# Substitutions in a minibinder against a glucose transporter IIA subunit

The surface covered by this binder lay on the PTS glucose transporter subunit IIA of Clostridium sp. It combined methionine-rich nonpolar patches with exposed backbone and several acidic side chains. The binder, an 86-residue helical protein, met it with three helices and adjoining loops.

Target sequence: MFNIFKKKKDLKAICNGKCIPLESVNDDVFSSKMMGDGIAIIPTSTTVVSPAKGKVTMIMEASKHALSILSEDGLELLIHIGLDSVKLNGEGFKLLIKVDEEVNVNTPLIEFDAKLLKENNIDSTIMLIITNDVEIKKACIDEDVIAGESVIVQY

Starting binder: RPPSPETQRRFRRALRRARRAYNEVEQTNDNEELERRAREILARVNRDNAFEALAQLVLILLELGDEEARRRLLERIRELYQELSQ

Structure prediction before any mutation:
Amino acid sequence: MFNIFKKKKDLKAICNGKCIPLESVNDDVFSSKMMGDGIAIIPTSTTVVSPAKGKVTMIMEASKHALSILSEDGLELLIHIGLDSVKLNGEGFKLLIKVDEEVNVNTPLIEFDAKLLKENNIDSTIMLIITNDVEIKKACIDEDVIAGESVIVQY
Amino acid sequence: RPPSPETQRRFRRALRRARRAYNEVEQTNDNEELERRAREILARVNRDNAFEALAQLVLILLELGDEEARRRLLERIRELYQELSQ
């Protein structure tokens, strides 16, 4: 019997929204892919969730806009909420998870205040970066996605 | 021009190590302190520590809220990253 229980290698959407190429993000730290390949989402929801089963390995606790997850498959994921959102110094962000906690697909990680970001002219685009040397085979581009349900990356 | 694949791999390994250690760093949103840390790293960068220095600078960049300080640091990060690819 050949391999009938092999799991798909995919990442689920981290928020509701529209997927865009990482290259189109208006911040060259991300669009240049120096930190890794990935995808961005223009959000229509305010709760950011885990794209995979894994463990939280780092949180930027002062600014609360970014965290890292090590997935079960060994992906080193970085999730970064917004462009230039660090200048809010954590205002408008609420951590829902702690370092070393195990997560599943759709586990809530960070809630953000979309109204506050808009009032401060902060682009709320959310980046999902694979920071280790893993090839993305297919990415959801220019499609609407649903948090925890839609496949956004196949690797 | 993007750095070589080998330079990218070495940087990303250093970044992984720096991120895992970040939980033990005294985290701050004080821009003056972040700038001071960045200046210390840049002052001590050498051939032996360059990839770790770059990784630490990128983590400071992600926490740095002052726009002018952020632009200055990003320029230095780009310069160092390019030098490492040559």

Nothing was tested at the bench: all structures and binding outcomes were computed. Each step was compared with the baseline, the best design up to that point. Residues belong to the binder unless labelled as the target's.

## Step 1: Y22→N

Y22, in helix 1, rested against target M58 and M60. With Y22→N, engagement with the target was predicted to be greatly impaired. Asparagine only grazed target M58 and I59, although R19 gained a hydrogen bond to the backbone of target L77. The small amide probably could not replace a broad ring lying over methionines.

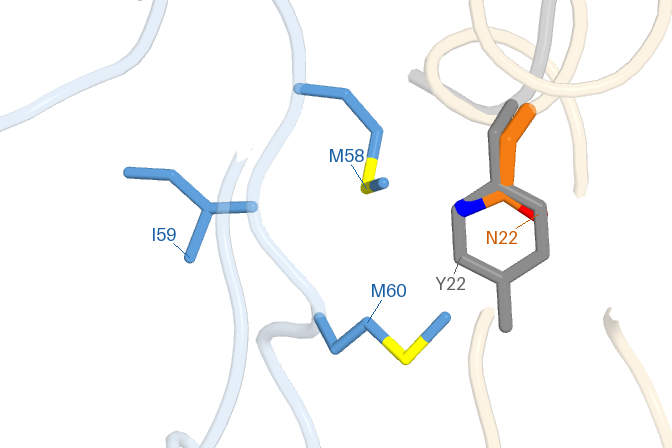
Y22→N near target M58, I59 and M60, with the old side chain gray, the new one orange and target residues blue. Dashes in these pictures mark polar contacts in a single prediction; some don't hold up in repeat predictions, and the text doesn't count them.

## Step 2: L64→M

The loop residue L64 made only glancing contact with target V86. Against the baseline, L64→M was a likely tie on binding. Methionine was just as remote, while R16 picked up contact with target T131. Exchanging similar nonpolar side chains at the margin apparently mattered little.

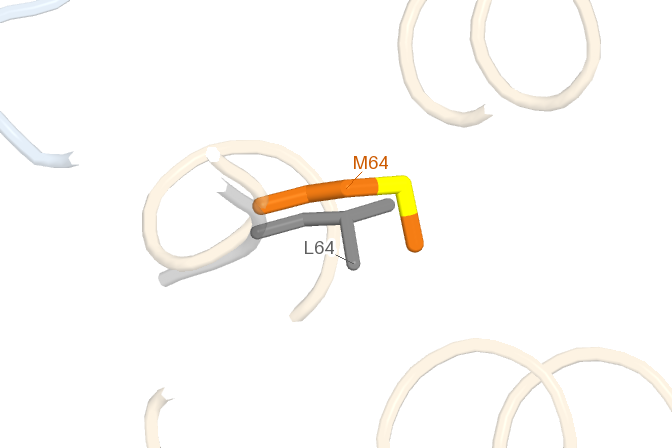
L64→M, with no target residue near enough to be drawn.

## Step 3: V58→Y

V58, in helix 3, lay against target M35. The prediction placed V58→Y below the baseline. Tyrosine reached both target M34 and M35, but Y22 lost contact with target M60. The ring may have been too bulky to let the helices settle as before.

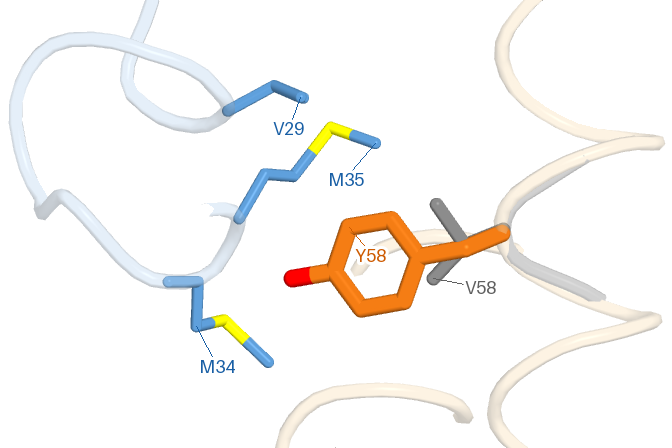
V58→Y beside target V29, M34 and M35.

## Step 4: V58→Q

The same valine, still touching target M35, next became glutamine. With V58→Q, binding was expected to weaken sharply. Glutamine kept that contact, and Y22 again parted from target M60. Both replacements were larger and more polar than valine, suggesting that this site suited a compact hydrocarbon.

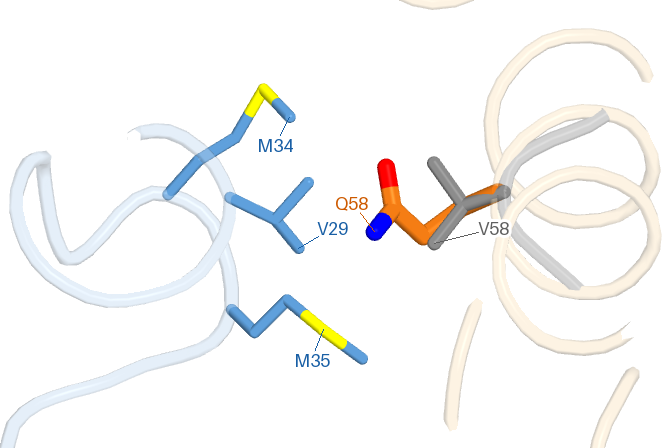
V58→Q beside target V29, M34 and M35.

## Step 5: E67→R

E67, in helix 4, formed a salt bridge with target K87 but sat near the like charge of target D84. E67→R roughly matched the baseline in predicted binding. Arginine paired with target D84 instead, so one salt bridge may simply have replaced another. Y22 lost target M60 here too, so that loss alone was unlikely to explain the results at position 58.

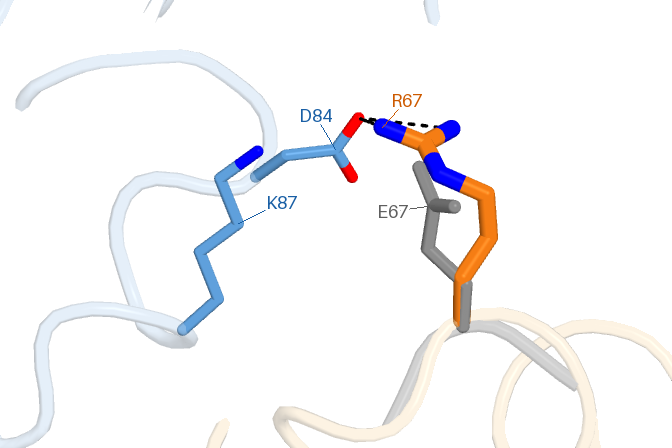
E67→R with target D84 and K87.

## Step 6: E63→Q

E63, in helix 3, leaned on target M60 and hydrogen-bonded to target S63. Modelling put E63→Q level with the baseline. Glutamine retained the packing without the hydrogen bond, implying that neither that bond nor the negative charge contributed much.

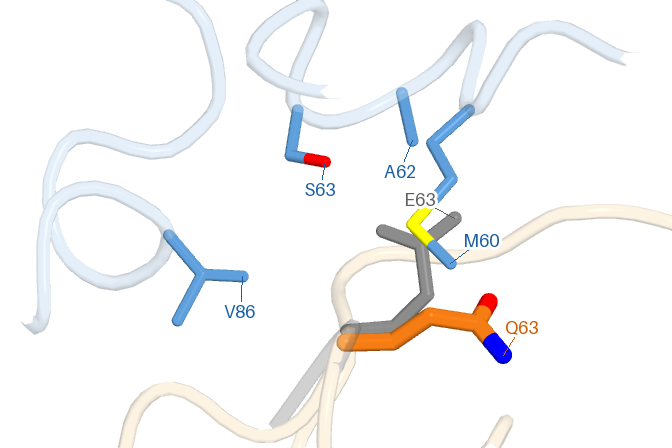
E63→Q among target M60, A62, S63 and V86.

## Step 7: R16→E

R16, in helix 1, lay alongside target E76. With R16→E, engagement was predicted to be preserved. Glutamate kept the contact despite bringing like charges together. Water may have screened the repulsion, though the contacts did not settle this.

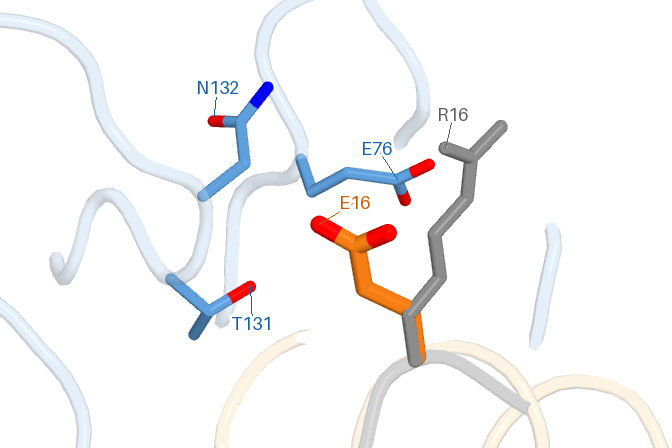
R16→E near target E76, T131 and N132.

## Step 8: L62→I

L62, in helix 3, touched target M60 and made a backbone hydrogen bond with target H65. Against the baseline, L62→I was predicted to lose on binding. Isoleucine kept both interactions and added target M35, so the contacts did not explain the decline. Branching next to the backbone may have fitted the helix or the pocket less well.

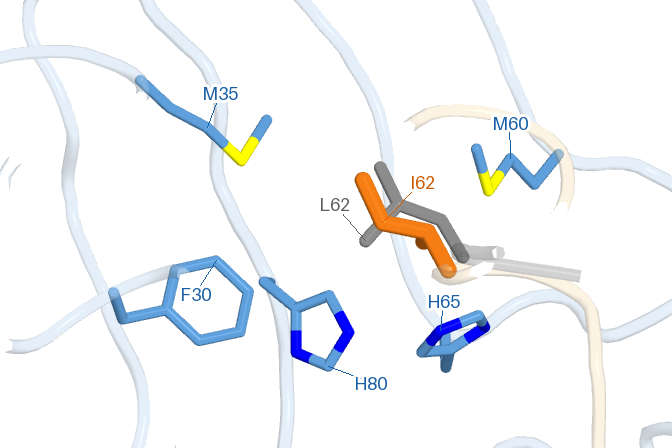
L62→I among target F30, M35, M60, H65 and H80.

## Step 9: F11→Y

F11, in helix 1, sat against target M34. F11→Y fell below the baseline in computed binding. Tyrosine maintained the packing and added a hydrogen bond to the backbone of target M34. That bond perhaps failed to repay the cost of stripping water from the hydroxyl.

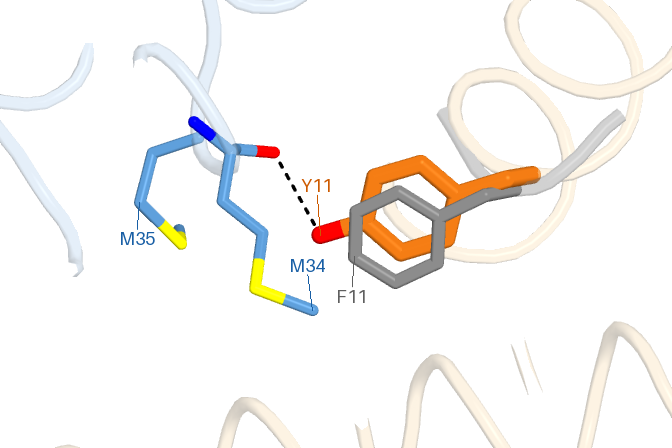
F11→Y beside target M34 and M35.

## Step 10: L74→P

L74, in helix 4, covered target V29. With L74→P, engagement was expected to suffer severely. Proline made no lasting contact with the target. Lacking a backbone NH, it probably also disturbed the helix, whose other residues met target D27, D28 and M34.

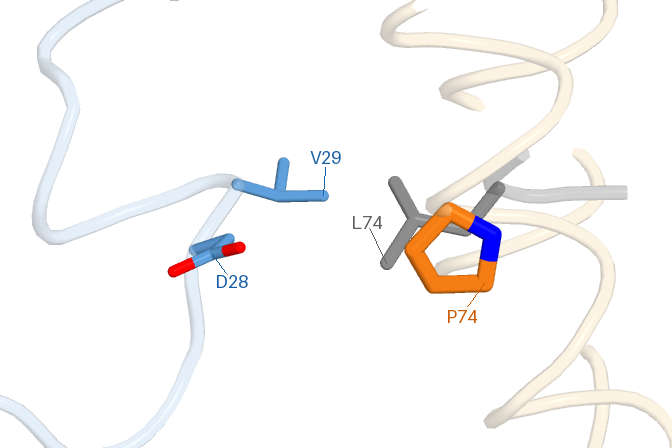
L74→P near target D28 and V29.

## Step 11: L64→Y

L64, the loop residue that skimmed target V86, was now replaced by tyrosine. L64→Y likely lost to the baseline on binding. The ring hardly reached target V86, and R19 gained a hydrogen bond to the backbone of target L77; neither explained the result. Since methionine had been tolerated, the loop may have accommodated aliphatic chains more readily than a bulky ring.

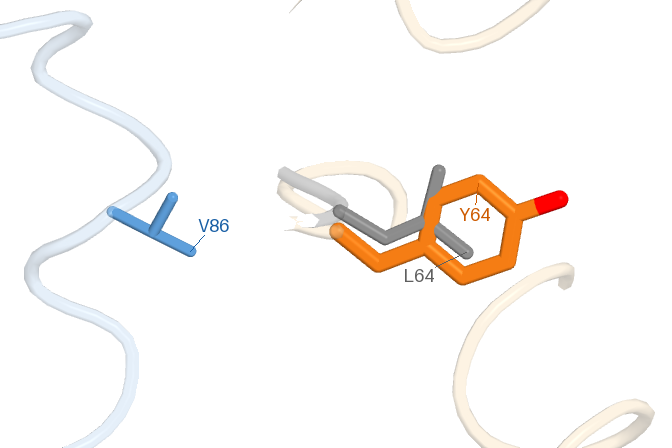
L64→Y near target V86.

## Step 12: N29→T

N29, in the loop after helix 1, touched target N89. The prediction placed N29→T above the baseline. Threonine nestled against target A62, S63 and N89 and hydrogen-bonded to the last of these. Its methyl and hydroxyl groups probably suited this small, partly polar site. The substitution entered the baseline.

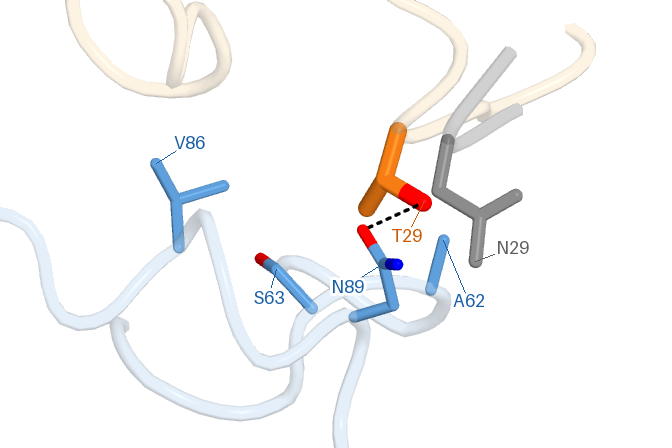
N29→T among target A62, S63, V86 and N89.

## Step 13: R19→M

In the new baseline, R19 of helix 1 lay against target M58 and T131 and hydrogen-bonded to target S68 and T131. With R19→M, engagement was predicted to be enhanced, and the substitution was carried forward.

Methionine kept only the packing against target T131. Nearby, R12 gained contact with target G36, R16 with target T131 and R20 with target E76, while N23 lost its hydrogen bond to the backbone of target T57. A neutral chain may have been cheaper to bury than arginine, and may have let its neighbors approach more closely.

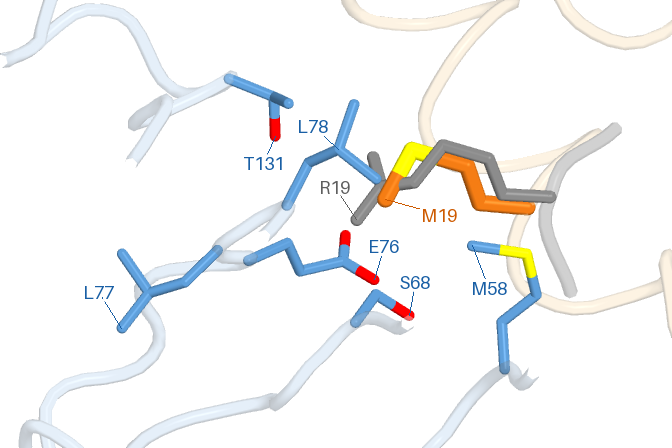
R19→M among target M58, S68, E76, L77, L78 and T131.

## Step 14: E67→D

By this stage, E67 had no persistent contact with the target. Against the baseline, E67→D was a predicted tie. Aspartate formed a salt bridge with target K87 but lay near the like charge of target D84, effects that may have cancelled.

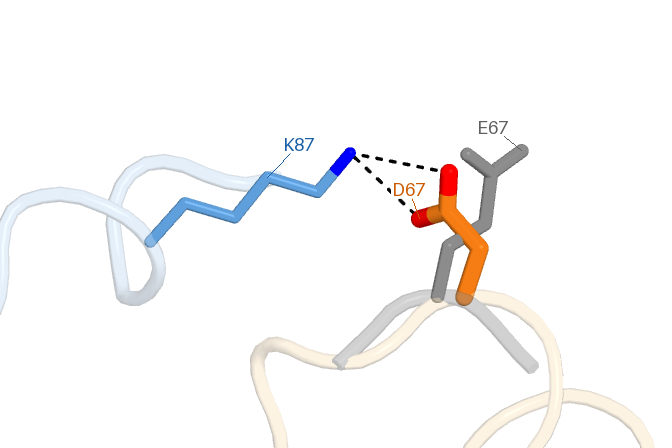
E67→D near target K87.

## Step 15: E63→Q

E63 still touched target M60 and hydrogen-bonded to target S63 when E63→Q was tried on the updated baseline. Computed binding was about unchanged. Glutamine again kept only the packing. Elsewhere, M19 reached target M58, Q27 gained a hydrogen bond to the backbone of target A62, and N23 switched its backbone partner from target I59 to T57. As before, the acidic group seemed dispensable.

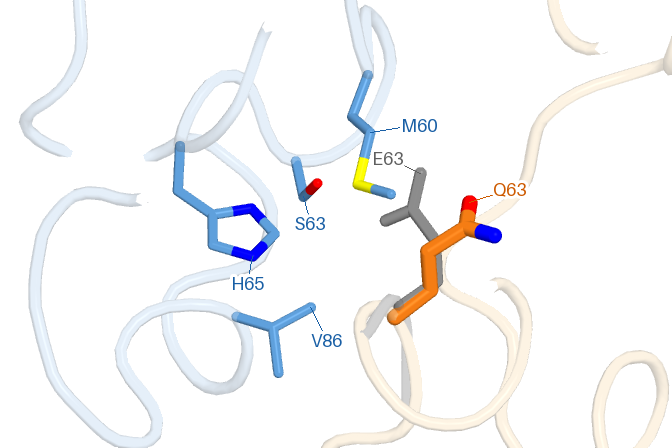
E63→Q among target M60, S63, H65 and V86.

## The design with N29→T and R19→M

The best design carried just these two substitutions. Its predicted binding was far better than that of the starting binder, and its interface was modelled with confidence.

Final binder: RPPSPETQRRFRRALRRAMRAYNEVEQTTDNEELERRAREILARVNRDNAFEALAQLVLILLELGDEEARRRLLERIRELYQELSQ

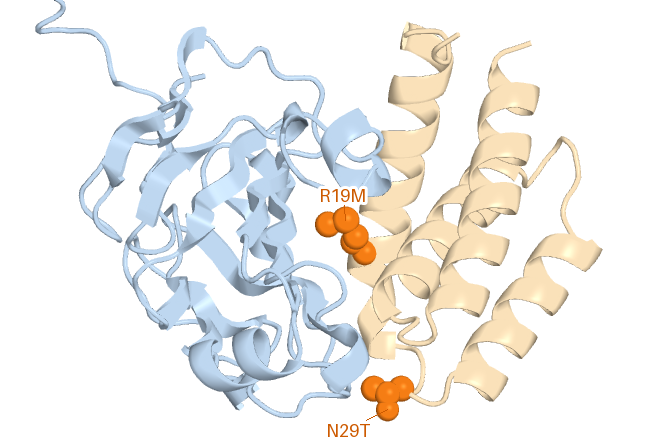
The whole final complex, with the target pale blue, the binder pale orange and the substituted side chains as orange spheres.

## What the predictions favored on this target

The predictions favored closely fitted, largely nonpolar side chains over the target's methionines: phenylalanine at 11 against target M34, tyrosine at 22 across target M58 and M60, valine at 58 on target M35, and leucine at 62 between target M35 and M60. They also favored leucine at 74 over target V29, although only proline was compared. L15 and Y81 added to the methionine packing, and R12, N23 and Q27 hydrogen-bonded to the target backbone, but none of these was varied.

Methionine was preferred to arginine at 19, beside target T131, and threonine to asparagine at 29, beside target A62, S63 and N89. Charge appeared to matter little at 16, 63 and 67.

The models argued against a small polar residue at 22, larger or more polar residues at 58, isoleucine at 62, tyrosine at 11 or 64, and proline at 74. Overall, they favored suitable shape and nonpolar packing over extra hydrogen bonds or salt bridges.